# Reading a nanobody interface with a TfoX domain protein

The target, a bacterial TfoX domain protein: MFGGVGLYAQGLFFGLIDDDTLYLKGDESLRPDFEAAGSLQFAPFGMSPMAYWSAPAEALDEPDLMVEWARRSIAVAAARKTRKAR

The starting nanobody: QVQLVETGGGLVQAGGSLRLSCVASGGSISSYLVGWFRQAPGKERDFVAGITQDGIITYYQDSVKGRFTISRDNAKNTVYLQMNSLKPEDTAVYYCKAARNFRLRFDEGAGVWGRGTLVTVSS

Predicted starting complex, target first:
Amino acid sequence: MFGGVGLYAQGLFFGLIDDDTLYLKGDESLRPDFEAAGSLQFAPFGMSPMAYWSAPAEALDEPDLMVEWARRSIAVAAARKTRKAR
Amino acid sequence: QVQLVETGGGLVQAGGSLRLSCVASGGSISSYLVGWFRQAPGKERDFVAGITQDGIITYYQDSVKGRFTISRDNAKNTVYLQMNSLKPEDTAVYYCKAARNFRLRFDEGAGVWGRGTLVTVSS
């Protein structure tokens, strides 16, 4: 429970807002792109780093860019759900 | 400039449902992200739910997830908030806001607010 805001696409959770920072779901394939954009991995106090990275600052101002980043995070979330449902 | 009017508020018993509408005029809502906020007596205005221009992404405050659903119909220039399983703590004036970006503090960015609609949930 984050006590914050969850982001969903057709019911699929793929991101969150915690303490006014938006984080997007990622995996090892997306990590380099997040890091190149200056994103930081979500690691709340007392917890191991989670598979979420802060949204690139430019995406907050440009909705089309945010949609492009979100689409990739949605794909990561969808792939994990498919594996669990097997 | 777009103007927003909220409708659909009223008195409802706990466990009931209401659907709020945010109707835009004077311009198209289709280029805006839209959020619903609420302000209970003596409290600050809090974020409730939001939806992107194309409707693909929705976002919800944890306390309303699973009970509230935000949706949009750009052809009708309207954004909706379906509120189910209402609780007394949902009592508030509900506002919609239209904005052009994902700034985390909706109250800081340029945007348009509606006047609000009162929702009262009784025990």

Numbering runs sequentially along each chain, without an antibody scheme. All structures and outcomes here are computed, and none has been confirmed by experiment.

The site has two faces. Along the target strand from G4 to Y8, binder T58, Y60 and D62 make backbone hydrogen bonds, while binder Y59 covers target V5 and L7. On the helical face, CDR3 sets F102 against target L60 and M66, and N101 and R103 against D61. Binder R105 pairs with target D20.

Each variant is made from the baseline, the best design so far.

## Y59->T

Can threonine stand in for this CDR2 tyrosine?

Prediction: The variant scores far below the baseline. Y59 lies across target V5 and L7, and with threonine no reliable pose emerges. The short side chain probably cannot cover this hydrophobic patch.

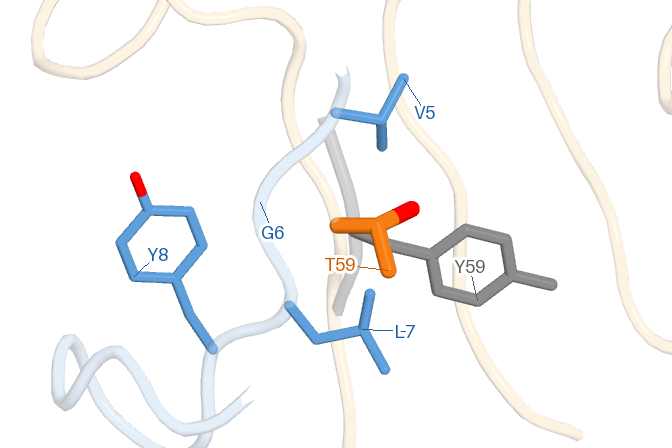
Y59->T beside target V5 to Y8, with the old side chain gray, the new one orange and target residues blue. These views use one predicted model apiece and draw its polar contacts as dashes; a bond that most other predictions lack is treated as absent in the text.

## Y59->N and L104->I

What about asparagine there, with isoleucine at CDR3 position 104?

Prediction: The pair is predicted to be very harmful. L104 has no consistent target contact to lose, so suspicion falls on the small polar residue facing target V5 and L7, though the pose is too uncertain to tell.

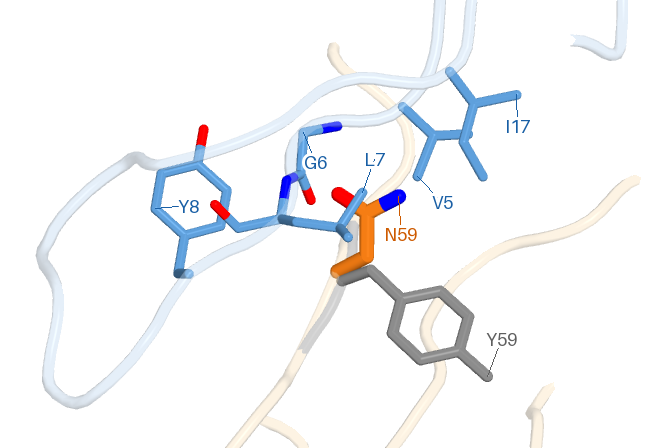
Y59->N overlaid on the baseline pose, near target V5 to Y8 and I17.

## I56->S and N101->R

What happens with serine in CDR2 and another arginine in CDR3?

Prediction: The replacements are predicted to be harmless but bring no gain, so neither is kept. Either residue at 56 only grazes the target. R101 leaves target D61, and binder F102 loses its contacts with L60 and M66. These losses do not explain the level outcome.

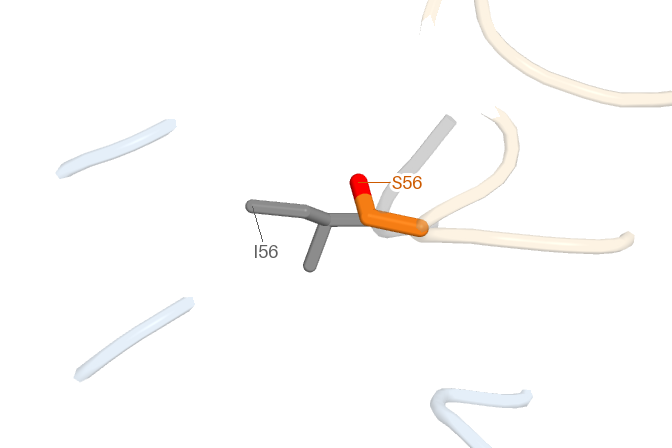
I56->S, with no target residue near enough to draw.

## Y59->R and F102->M

Can long, flexible side chains replace two rings?

Prediction: This is predicted to weaken binding greatly. Y59 covers the target strand and F102 meets target L60 and M66; without them the binder cannot be placed with confidence. Either loss could be responsible.

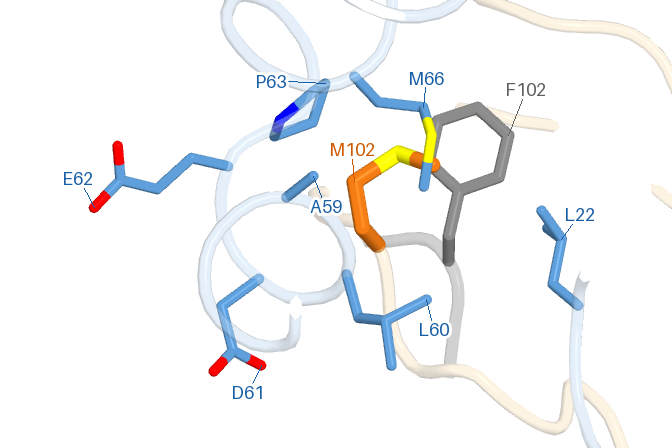
F102->M overlaid on the baseline pose, near target L22, L60 and M66.

## F102->L

Is leucine enough at 102?

Prediction: It scores far below the baseline. The pose becomes unreliable although leucine is hydrophobic too, suggesting that the space by target L60 and M66 needs the size or flat shape of phenylalanine.

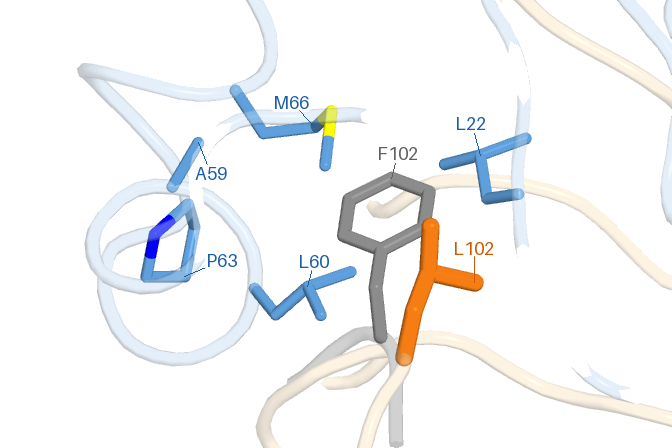
F102->L among target L22, L60, P63 and M66.

## R105->L

What follows from trading a CDR3 charge for leucine?

Prediction: The replacement is predicted to strengthen binding greatly, and it enters the baseline. The salt bridge to target D20 disappears, and L105 has no consistent contact yet. However, binder N101 gains a hydrogen bond to the backbone of target D61 and a contact with P63, while F102 reaches target I17. Releasing the salt bridge may let the loop settle better.

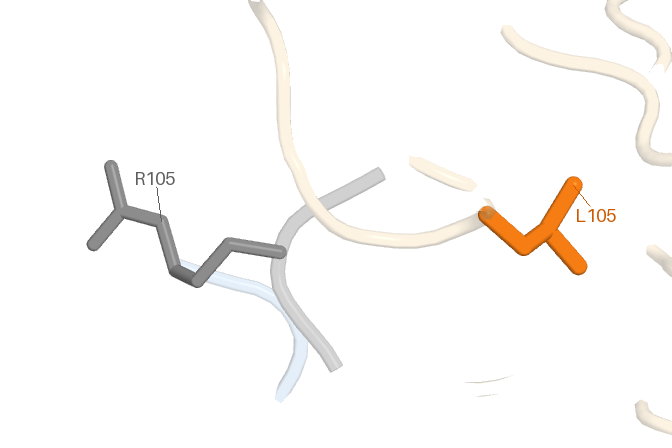
R105->L with the old binder overlaid on the new pose and no target residue near enough to draw.

## R103->K and F106->Y

How do two conservative CDR3 replacements fare?

Prediction: Together they are predicted to be very harmful. K103 keeps the salt bridge to target D61 but loses the hydrogen bond to the backbone of A57. Y106 holds target I17 but leaves F2, and binder F102 loses its backbone bond to L60. Keeping charge and aromaticity appears insufficient.

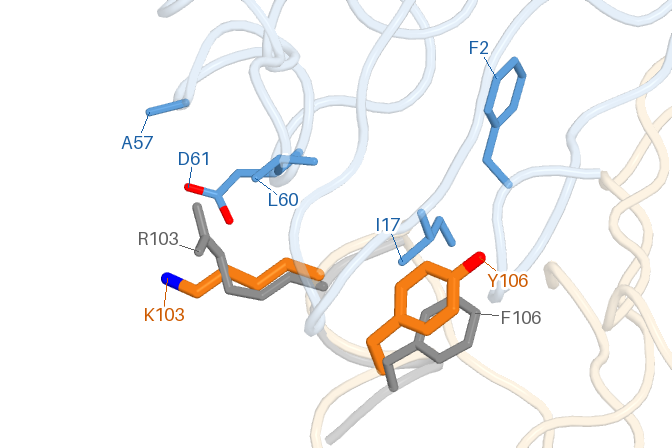
R103->K and F106->Y with target F2, I17, A57, L60 and D61.

## F102->Y and F106->Q

Can both CDR3 phenylalanines become more polar?

Prediction: The variant falls far below the baseline. F102 sits among target I17, L22, L60 and M66, and F106 against F2 and I17. No dependable pose remains, plausibly because burying polar groups on these oily surfaces is costly.

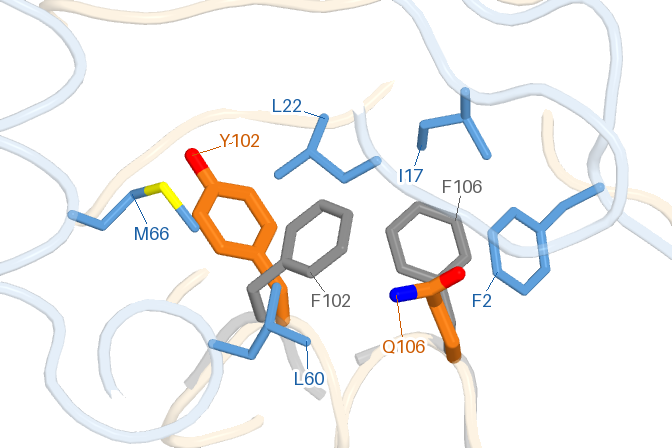
F102->Y and F106->Q overlaid on the baseline pose, with target F2, I17, L22, L60 and M66.

## Q53->H and I56->L

What do histidine and leucine do in CDR2?

Prediction: They are predicted to be helpful, and both are carried forward. The old residues merely brush the target. H53 now rests on target P63 and hydrogen bonds to D64, while L56 lies against R71 and I74. Binder L33 also gains target P63, and I57 gains L7 and A70. Broader contact with the helix probably helps, though neither replacement can be credited alone.

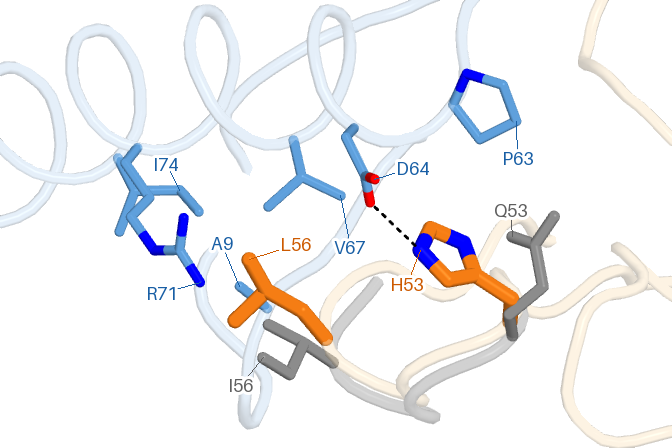
Q53->H and I56->L near target P63, D64, R71 and I74.

## L56->N and F102->K

Will these positions accept an amide and a charge?

Prediction: The pair is predicted to weaken binding sharply. The binder has no trustworthy placement. Asparagine probably forfeits leucine's fit against target R71 and I74, and lysine would bring a charge into the hydrophobic pocket around L22 and M66.

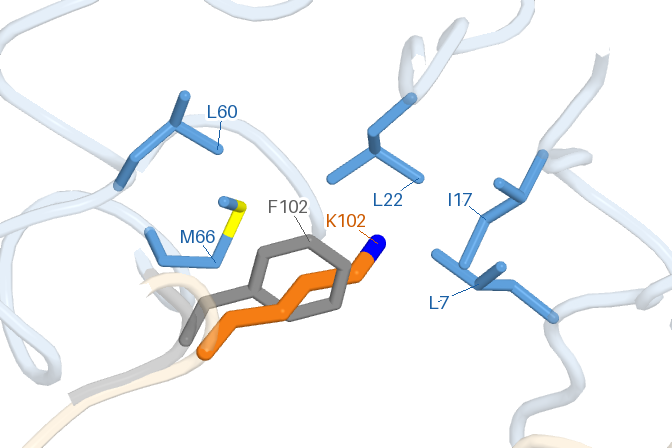
F102->K overlaid on the baseline pose, among target L7, I17, L22, L60 and M66.

## L33->F

Does a larger hydrophobic residue in CDR1 matter?

Prediction: It scores about level with the baseline, which keeps L33. Both side chains touch target P63. Binder H53 loses its hydrogen bond to target D64, so that bond appears dispensable here.

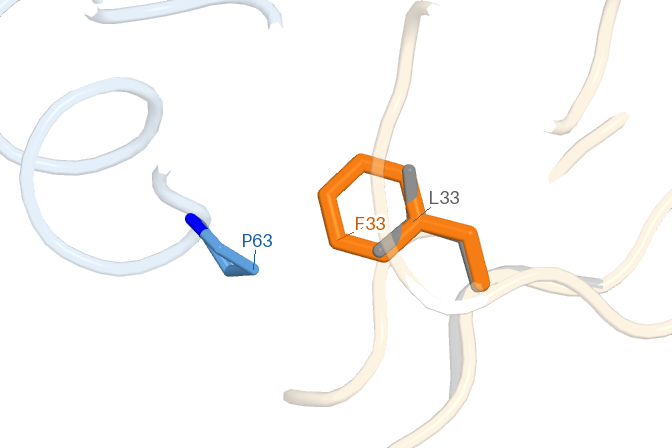
L33->F beside target P63.

## L33->I and N101->I

What if both positions become isoleucine?

Prediction: The combination is predicted to be very harmful. I33 loses target P63. I101 still touches D61 and P63 but gives up L60 and the hydrogen bond to the D61 backbone. Binder F102 and R103 each lose a hydrogen bond too, suggesting that the loop sits less well.

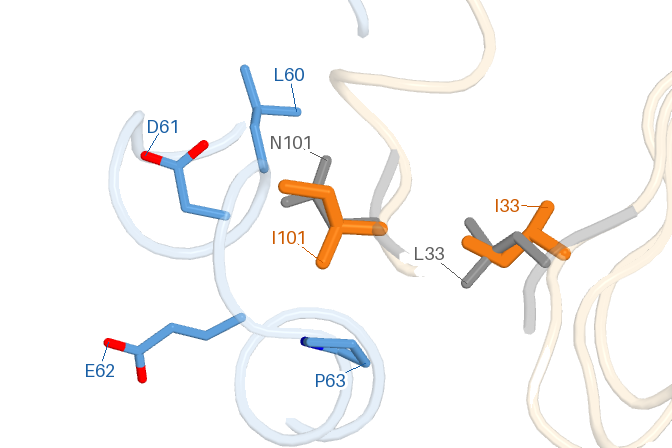
L33->I and N101->I with target L60 to P63.

## R103->V

Can valine do the work of this arginine?

Prediction: Valine scores far below the baseline. It still touches target L60, but the salt bridge to D61 and the hydrogen bonds to A57 and L60 vanish. Unlike the arginine at 105, this one seems to anchor the loop.

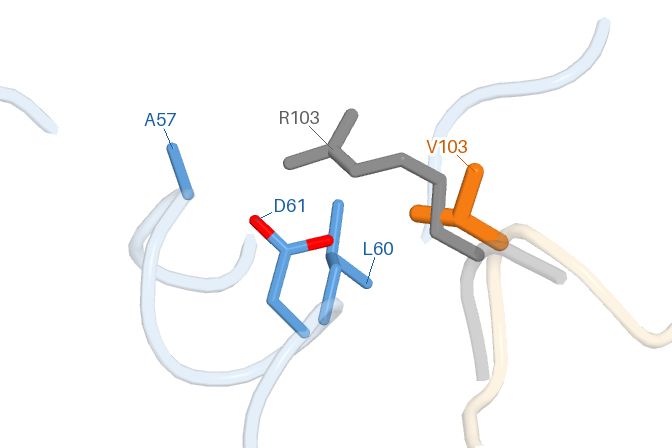
R103->V beside target A57, L60 and D61.

## L33->K and R100->Y

What if CDR1 gains a charge while CDR3 loses one?

Prediction: Binding is predicted to weaken greatly. Neither new residue keeps contact with target P63, the binder shifts, and H53 loses target P63 and D64 while L56 loses I74. Lysine may suit the nonpolar proline poorly, but Y100 could contribute.

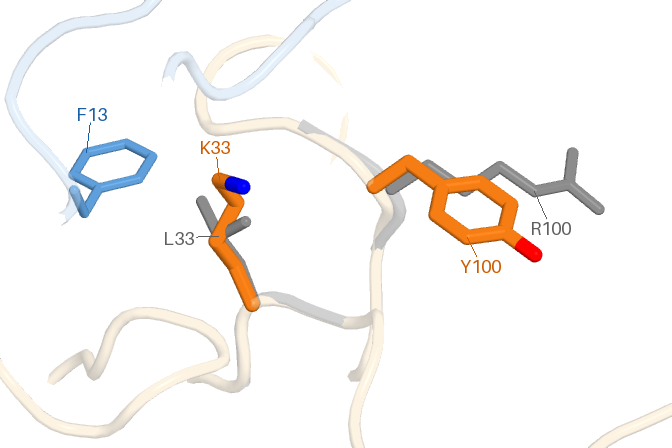
L33->K and R100->Y near target F13, with the old binder overlaid on the new pose.

## A99->Y and N101->S

How does CDR3 respond to a larger residue at 99 and a smaller one at 101?

Prediction: This variant scores above the baseline and takes its place. Neither residue at 99 makes consistent target contact. S101 hydrogen bonds to the backbone of target L60 instead of D61, while binder R103 adds packing against D61 and F106 against D20. Serine may seat the loop more closely, or tyrosine may shape it indirectly.

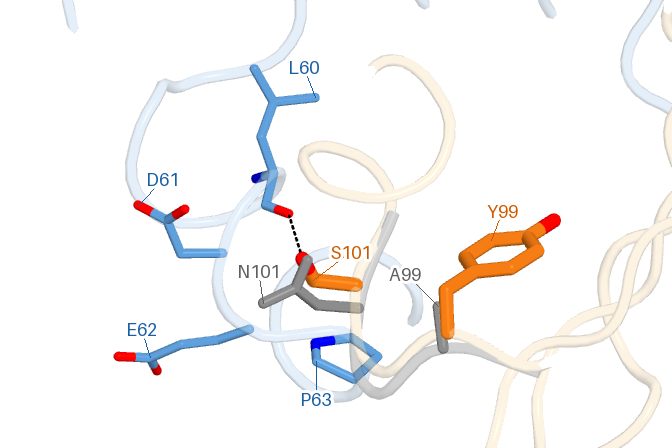
A99->Y and N101->S with target L60 to P63.

## F102->R and R103->Y

Can the aromatic and the positive positions swap?

Prediction: The swap is predicted to be very harmful. No reliable pose results. It removes both the ring against target L22, L60 and M66 and the partner of D61, so the order of these chemistries probably matters.

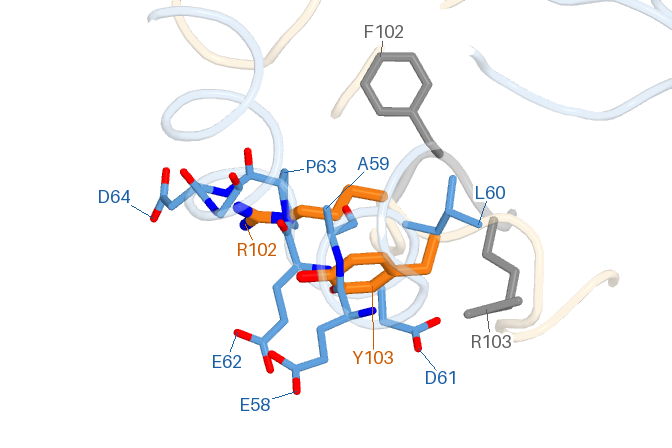
F102->R and R103->Y overlaid on the baseline pose, along target E58 to L65.

## L56->I

What does returning to isoleucine at 56 do?

Prediction: It is predicted to be harmless, with no gain, and L56 stays. I56 touches target V67 instead of R71 and I74. Binder I57 also gains V67, while binder D54 approaches the like charge of target D64. The tie hints that H53 matters more in the earlier CDR2 gain.

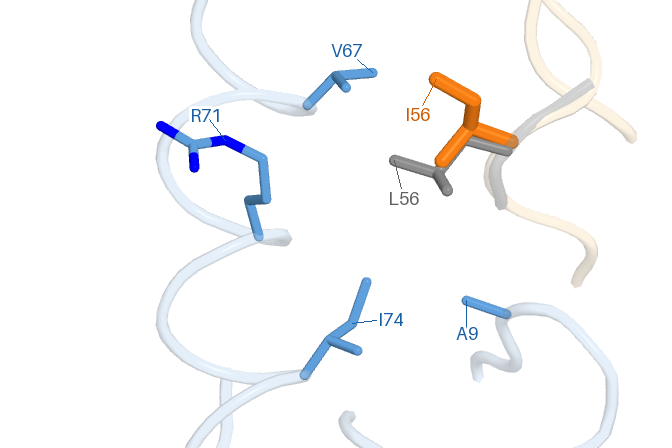
L56->I near target A9, V67, R71 and I74.

## What this target wants

The best design carries Q53->H, I56->L, A99->Y, N101->S and R105->L. It scores far above the start, with a confidently predicted interface.

Its sequence: QVQLVETGGGLVQAGGSLRLSCVASGGSISSYLVGWFRQAPGKERDFVAGITHDGLITYYQDSVKGRFTISRDNAKNTVYLQMNSLKPEDTAVYYCKAYRSFRLLFDEGAGVWGRGTLVTVSS

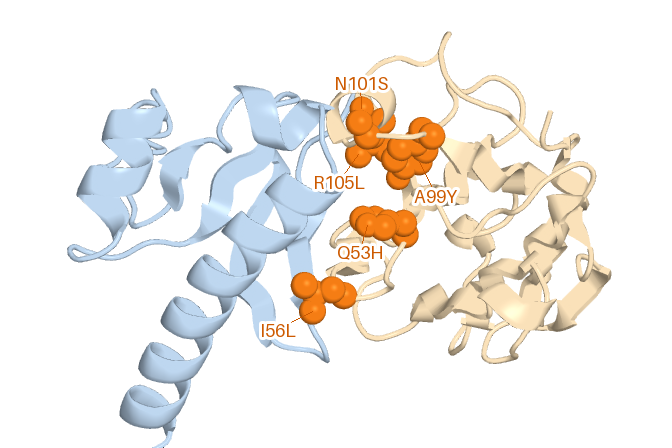
The final complex, with the target pale blue, the binder pale orange and side chains that differ from the start as orange spheres.

Along the target strand, the predictions favor backbone pairing through binder T58, Y60 and D62, with tyrosine at 59 over target L7. In CDR3 they favor phenylalanine at 102 against target L22, L60 and M66, and arginine at 103 for D61 and the nearby backbone. Leucine is preferred to arginine at 105, and in the final design it joins F106 on target F2.

Paired replacements give softer support to a small hydrogen bond donor at 101, histidine at 53 and phenylalanine at 106. Position 56 accepts leucine or isoleucine, and 33 accepts leucine or phenylalanine against target P63.

The predictions argue against small polar residues at 59, against leucine or a polar or charged group at 102, and against giving up the reach and hydrogen bonds of R103.